# Shaping a minibinder for a bacterial VOC domain protein

How does a small helical protein cover a surface where nonpolar patches lie among charged groups? The site on this bacterial VOC domain-containing protein spans helices, strands and loops, mixing isoleucine, alanine and proline with lysine, arginine and acidic residues. An 89-residue minibinder has to bury the hydrocarbon without stranding the polar groups away from water.

Target sequence: MIDHITLHVSNAERSIAFYTKALSPLGYIPKAHHEPTIGFGVDDGTPRSDFYISPMDDPAQQPIPTHIAFRATNEQAVRDFYEAAITAGGMDNGRPGPRAYHSGYYAAFVLDPDGNNIEAVTDWSHTSQS

Starting binder: GKSLKEEMEELLEKMFKEAKKKGKSKYFAYAYAYYLAQKNGKPPLADLVFAYLSPEGYKNDKEDKELYEKRKKNKEKIIKKAEEEYKKQ

Backbone model:
């Protein structure tokens, strides 16, 4: 299992604003801070953050876009993520809806300020939870 | 009563003070203010905090006026919507 990811961004202010808004429907909050790095994690009463934003090590370099998928608790959280991310200035890259990847897969995709493909997804594993 | 902007300014003042004491950046303070407004069931306040966290433009936008104007319009739209929702309460 992955413990955490650090996303290097071209503009920390812009990306902090985007992710603060976009990840809120997924239960994420700002938890860790080590200047210039901010860590986000779910509000679970622990200090654990699993998603960090940091400026590029070399400010002359451009980040290479990647794909990151976040777990959503249900389909509504996927839709709420999409609306929040678009409102935060993201670009549509796949409206909320089912996907044929595996059973119950429901996802949305938004490009972040640096062109990273950010996904929120729920599937069969969340429909089996009571 | 207090305006929505006054509520935001009071919340941010508190968060900036706490952030300064703990050696945290102003951007962490904004992000945490957004979280507290959401947690306390105040969506219009959270949206206003977001609008002020999201600047009208960035250094790299100065050569792309269309992008700068789009971000400015988006900020204005968010603020207007938040204030309208606040009045219903």

All structures and changes in binding described here are computed predictions, not measurements. Each design is compared with the parent, the best design up to that point, and mutations always refer to the binder.

## 1. L53F/K75L

How does the design fare with L53F in helix 3 and K75L in helix 4?

Result: It ranks better and becomes the parent. L53 lies against the target's A17 and T20, whereas F53 meets I16 and A17. A broad, nonpolar ring plausibly suits this hydrocarbon patch on the target helix. Position 75 makes no lasting contact as either residue, but the mutations arrive together, so neither can claim the gain alone.

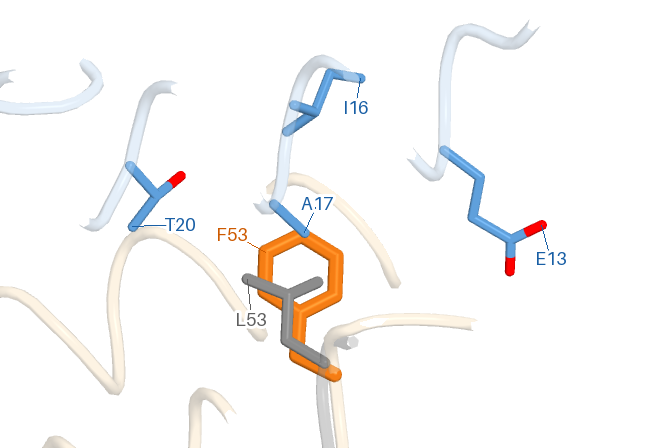
L53F beside target E13, I16, A17 and T20, with the old side chain gray, the new one orange and target residues blue. Here and below, any dashes link polar atoms that lie close in one sampled model; the text goes by what most predictions agree on, which may be fewer bonds.

## 2. K24F/R71D/I78D

What happens with K24F in the loop before helix 2 and R71D/I78D in helix 4?

Result: This design ranks far worse, and the model cannot place it reliably. In the parent, K24 rests against target H33, R71 grazes G89 and I78 covers T87. Aspartate is a short, charged substitute for isoleucine and may be costly to bury, though any of the three mutations could be responsible.

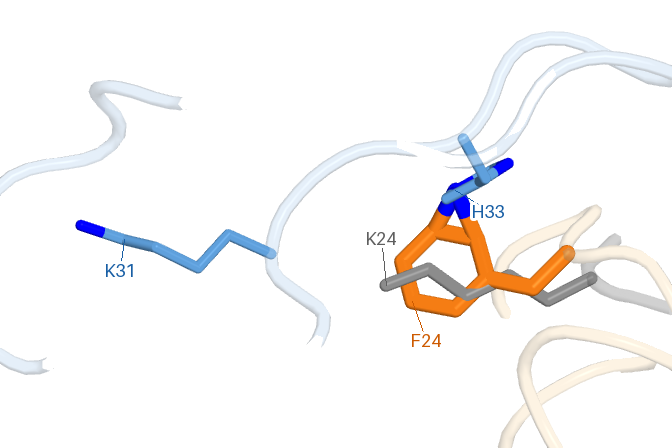
K24F near target K31 and H33.

## 3. D47K/R71D

What follows from reversing a charge in each of helices 3 and 4 with D47K/R71D?

Result: The design ranks far worse, with no dependable binding arrangement. The parent's D47 forms a salt bridge with target K21, so lysine would turn an attraction into a likely repulsion. R71D also appears in design 2, however, and may share the blame.

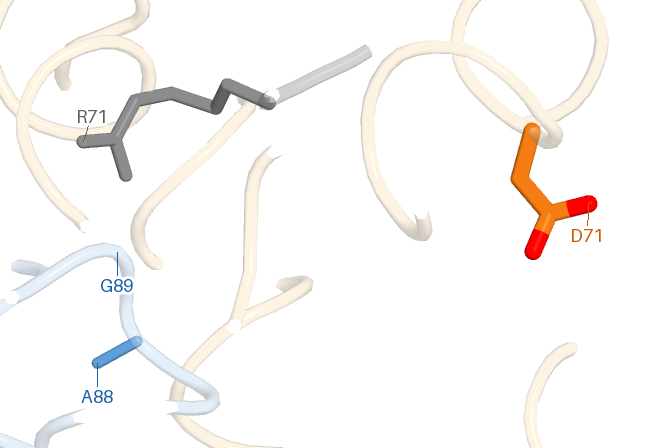
R71D near target A88 and G89, with the variant laid onto the parent's pose.

## 4. A31M/F53Y

How does A31M in helix 2, combined with F53Y, compare with the parent?

Result: It ranks far worse. Methionine keeps alanine's contacts with target T20 and P30 and reaches on to I16, I38 and F40. Meanwhile, Y53 retains A17 but loses I16, and binder S25 loses its backbone hydrogen bond to target H33. The added bulk may disturb the binder's seating, so touching more of the target need not mean fitting it better.

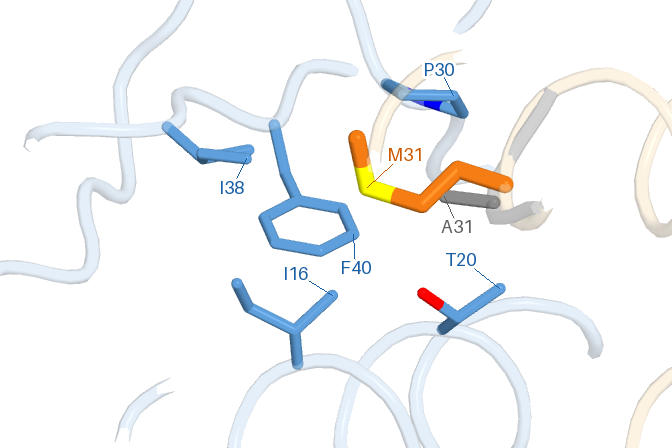
A31M among target I16, T20, P30, I38 and F40.

## 5. F28Y/F50Y

What is the effect of adding hydroxyl groups in helices 2 and 3 through F28Y/F50Y?

Result: The design ranks worse. Y28 stays against target P30, H33 and I38, trading packing with K31 for a hydrogen bond to its backbone. Y50 keeps target A17, K21 and A88 and bonds to the A88 backbone, while binder D61 gains contact with target R14. These contacts do not explain the decline, though the new bonds may fail to repay the cost of taking hydroxyls out of water.

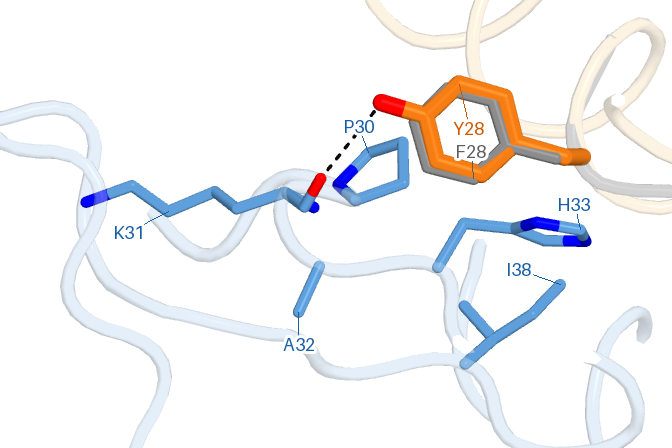
F28Y alongside target P30, K31, A32, H33 and I38.

## 6. G23V/Y32N/Y34A

Where does a design with G23V in the loop and Y32N/Y34A in helix 2 rank?

Result: Far worse than the parent, and its position on the target is uncertain. G23 only brushes target H33, but Y32 lies on P30 and Y34 spans T20 and K21. Removing both rings probably sacrifices useful packing, and valine may also strain a loop that relies on glycine's flexibility.

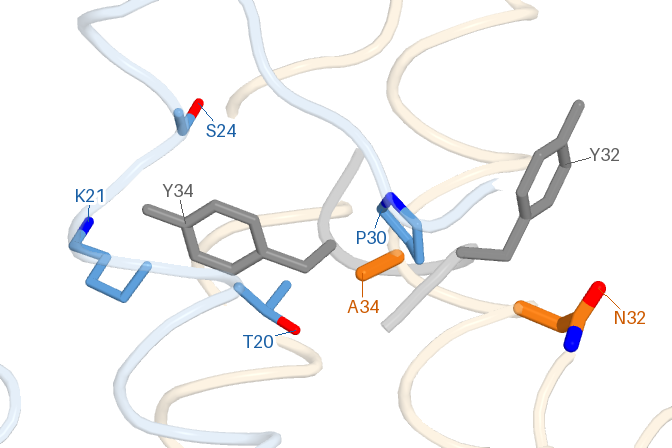
Y34A and Y32N near target T20, K21, S24 and P30.

## 7. F53N

What does F53N do on its own?

Result: It ranks far worse. Where phenylalanine sits against target I16 and A17, asparagine only skims E13 and A17, and the binder shifts. This lone mutation shows that position 53 matters to the prediction, presumably because a small polar amide cannot cover the nonpolar patch.

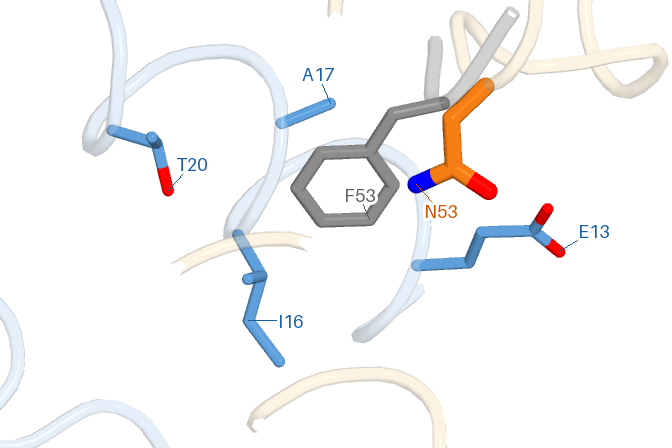
F53N beside target E13, I16, A17 and T20.

## 8. N74S/I78H

How does helix 4 respond to N74S/I78H?

Result: The design ranks worse. N74 hydrogen-bonds to the backbone of target T87, while the shorter serine makes no persistent contact. H78 still meets T87, as isoleucine does, but with a more polar surface. The lost bond is a plausible cause, although its effect is not separated from that of the histidine.

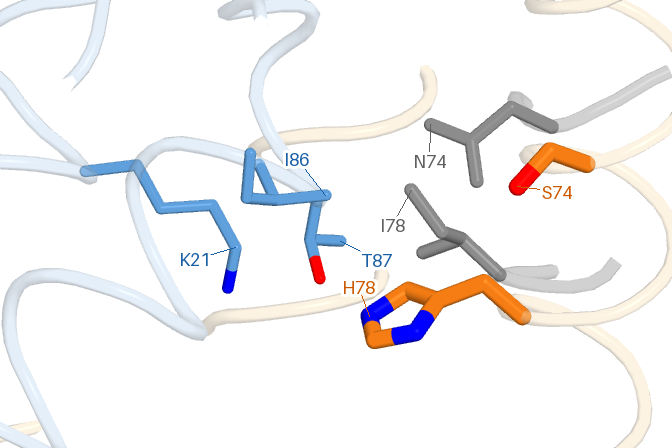
I78H and N74S near target K21, I86 and T87.

## 9. A31L/F53W

What comes of enlarging two nonpolar side chains with A31L/F53W?

Result: The design ranks far worse and yields no trustworthy model of the complex. The parent's A31 fits against target T20 and P30, with F53 nearby on I16 and A17. Both replacements remain hydrophobic, which suggests a problem of size or shape at one or both positions.

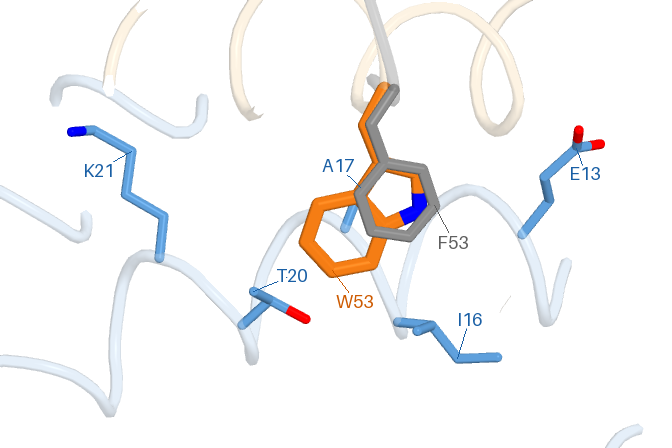
F53W near target I16, A17 and T20, with the variant laid onto the parent's pose.

## 10. F28L

How does F28L fare as the only mutation?

Result: It ranks far worse. F28 spreads across target P30, K31, H33 and I38, whereas leucine reaches only I38. Binder K24 loses its packing with target H33, and S25 its backbone bond to that residue. Binder Y32 gains contact with target K31 and a hydrogen bond to the A32 backbone, without making up the loss. The flat ring appears both to cover the strands and to position the neighbouring binder loop.

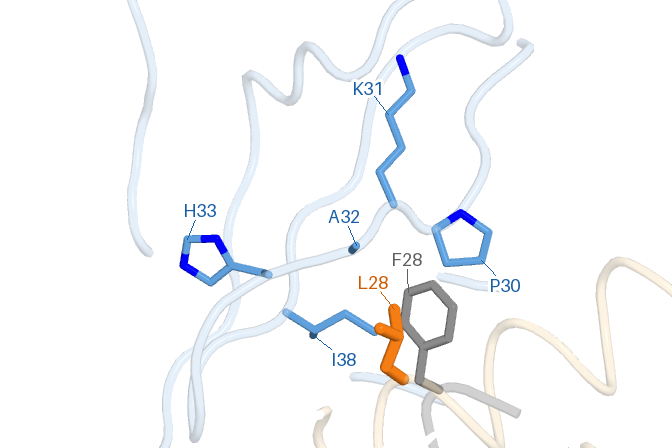
F28L against target P30, K31, A32, H33 and I38.

## 11. F28L/F53Y/Y58R

What happens when F28L is joined by F53Y/Y58R in helix 3?

Result: This combination ranks far worse than the parent. L28 again touches only target I38, and Y53 leaves I16 and A17, merely grazing E13. R58 exchanges tyrosine's contact with target R14 for a salt bridge to E13. Binder Y32 bonds to the target's P30 backbone, but K24 and S25 lose their links to target H33, and A31 loses target T20. F28L is already damaging alone, so little can be inferred about R58.

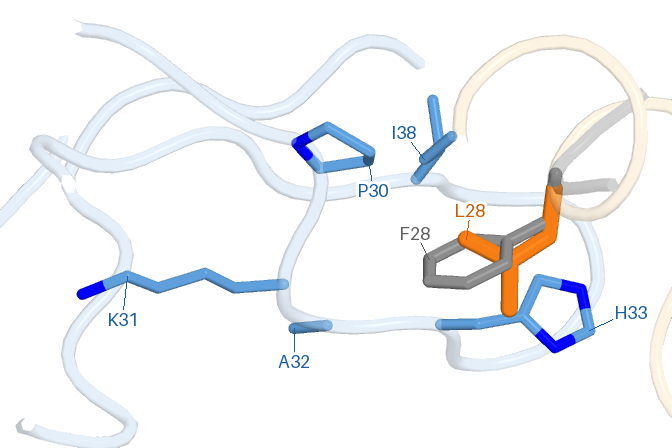
F28L in the triple mutant, near target P30, K31, H33 and I38.

## 12. K24Y/F50R

How does K24Y/F50R, altering the loop and helix 3, compare?

Result: It ranks far worse, and no convincing placement emerges. In the parent, K24 contacts target H33 and F50 nestles among A17, K21 and A88. Arginine would bring positive charge to a largely nonpolar spot beside a lysine, a likely mismatch. Design 2 also has a ring at position 24, so that change remains suspect too.

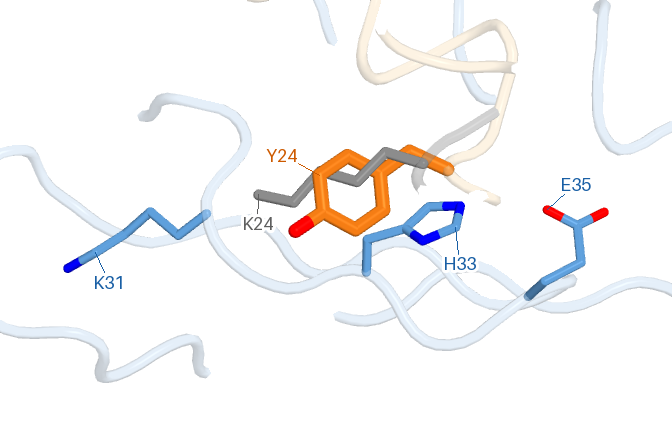
K24Y near target K31, H33 and E35, with the variant laid onto the parent's pose.

## 13. Y27R/G57D/I78Q

What is the outcome of Y27R/G57D/I78Q, spread across helices 2, 3 and 4?

Result: The design ranks far worse, with its binding mode unresolved. Y27 hydrogen-bonds to target E13 and lies against both E13 and I16, G57 passes close to N11 and R14, and I78 covers T87. The new charges look complementary to the target's E13 and R14, but lost packing or crowding at the glycine may outweigh any attraction.

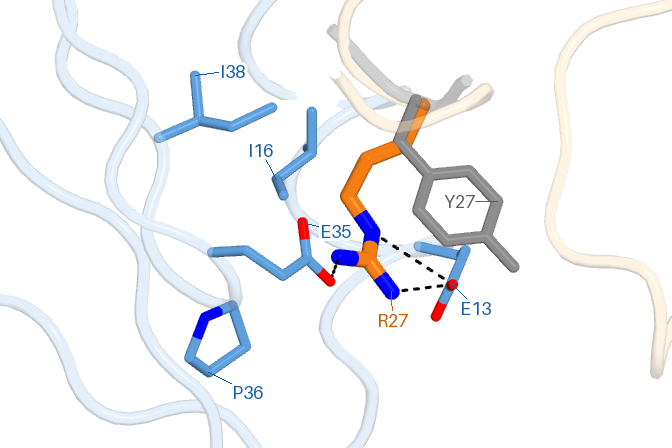
Y27R near target E13, I16, E35, P36 and I38.

## 14. A31W

Where does A31W alone leave the design?

Result: It ranks far worse, and the model finds no reliable way to seat it. Alanine's methyl group lies against target T20 and P30, where tryptophan probably has no room. Together with designs 4 and 9, this suggests that helix 2 needs a small residue here to approach the target closely.

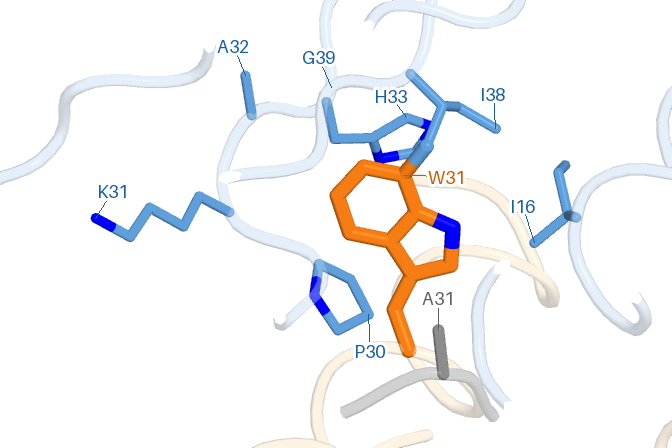
A31W near target I16, P30, K31 and I38.

## 15. Y35H

What effect does Y35H in helix 2 have?

Result: The design ranks better and takes over as the parent. Tyrosine touches target I29 and P30 and hydrogen-bonds to D43, while histidine keeps only I29. The gain belongs to this mutation, yet the contacts do not account for it. The smaller ring may simply sit more easily, and the bond to D43 appears dispensable.

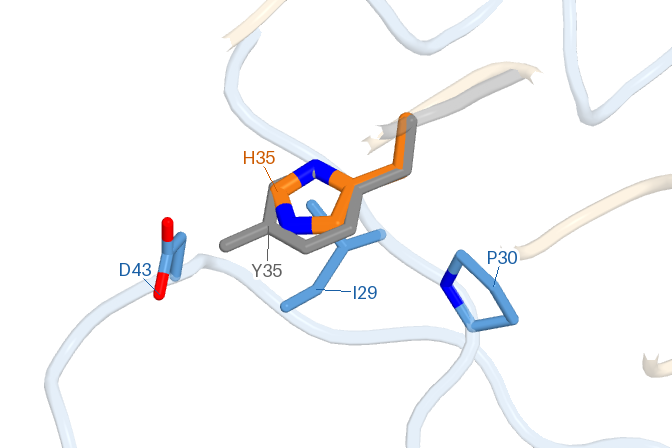
Y35H beside target I29, P30 and D43.

## 16. H35Y/R71Q

How does the design fare with H35Y/R71Q?

Result: It ranks about the same, so the parent keeps H35 and R71. Y35 contacts target I29 and regains the hydrogen bond to D43. R71 sits near the like-charged target R14, whereas neutral Q71 bonds to the A88 backbone, and binder D64 gains a salt bridge with R14. Given design 15, a benefit from glutamine may be offsetting a cost from tyrosine.

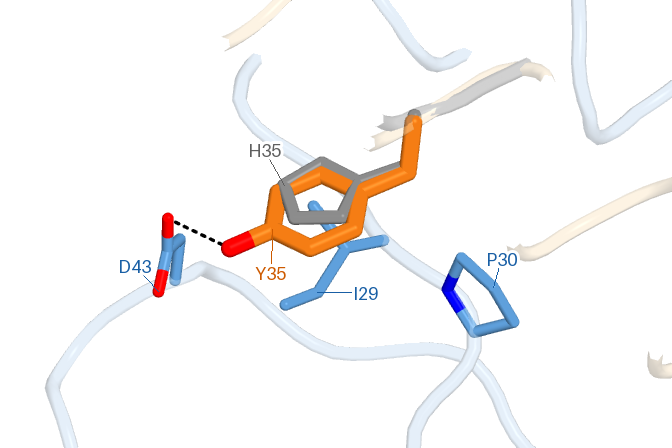
H35Y beside target I29, P30 and D43.

## 17. M15A/P55L/R71Q

What follows when R71Q accompanies M15A in helix 1 and P55L in helix 3?

Result: This design ranks better and becomes the parent. Q71 again replaces a likely repulsion from target R14 with a hydrogen bond to the A88 backbone, although binder Y32 loses contact with target P30. Positions 15 and 55 have no stable target contact before or after, but could affect the fold, since leucine generally suits a helix better than proline. The individual contributions remain unresolved.

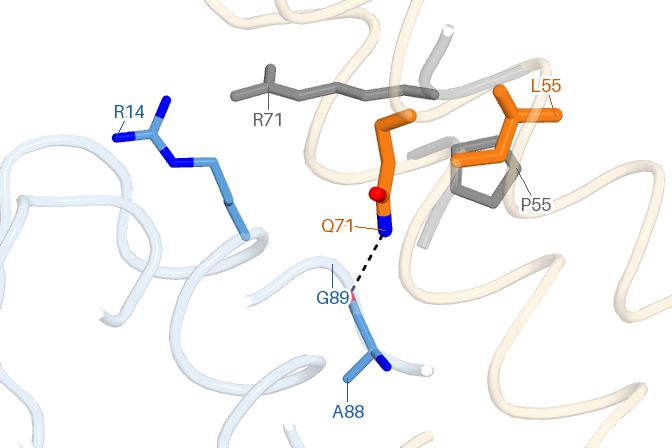
R71Q and P55L, with target R14, A88 and G89.

## 18. Y27L/A31Y/Y34H

What does Y27L/A31Y/Y34H do to the face of helix 2?

Result: The design ranks far worse. L27 keeps target E13 and adds I16 and I38, but Y31 loses T20 while retaining P30, and H34 loses K21 while retaining T20. Binder S25 trades its backbone bond to target H33 for a hydrogen bond to E35, and K26 pairs with target E13. Binder F28 also slips off target P30 and K31. Bulk at position 31 may be displacing the helix, consistent with the other enlargements there.

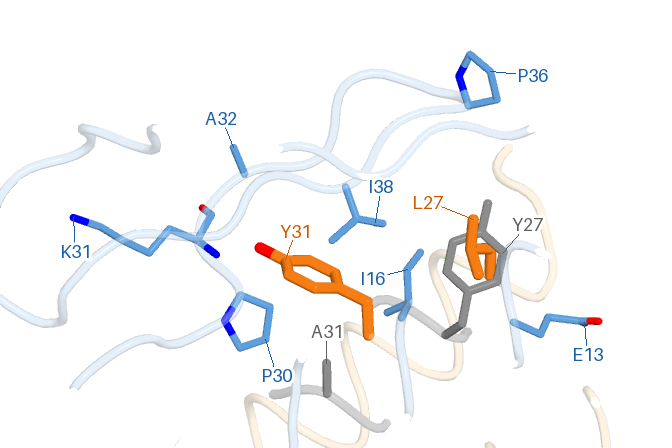
Y27L and A31Y near target E13, I16, P30, K31 and I38.

## The best design

Design 17 is the best overall, carrying M15A/Y35H/L53F/P55L/R71Q/K75L. It ranks far better than the starting binder, and its interface is predicted with confidence.

Final binder: GKSLKEEMEELLEKAFKEAKKKGKSKYFAYAYAYHLAQKNGKPPLADLVFAYFSLEGYKNDKEDKELYEKQKKNLEKIIKKAEEEYKKQ

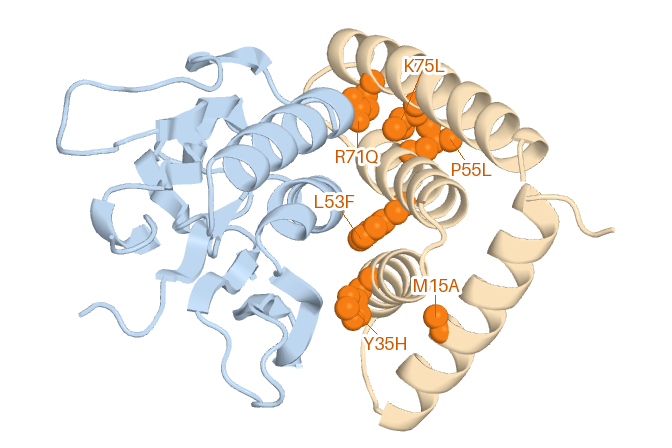
The final complex, with the target pale blue, the binder pale orange and side chains that differ from the start as orange spheres.

## What this target wants from a binder

The predictions favor an aromatic core around one small residue. Binder F28 covers target P30, K31, H33 and I38, binder F53 covers I16 and A17, and binder A31 leaves room beside T20 and P30. These positions have the clearest evidence, from single mutations. Combined mutations also support keeping binder F50 against target A17, K21 and A88, Y34 against T20 and K21, and Y27 against E13.

Around that core, the favored design pairs binder D47 with target K21 and D61 with R14. Binder S25 holds target H33 through a backbone hydrogen bond, while neutral Q71 and N74 bond to the backbone of target A88 and T87, with I78 packed alongside. Histidine is preferred to tyrosine at binder position 35.

The predictions argue against enlarging position 31, shrinking the rings at 28 or 53, and, less directly, placing positive charge near the target's K21 or R14. Extra hydrogen bonds and salt bridges do not reliably improve predicted binding, especially when the core packing suffers.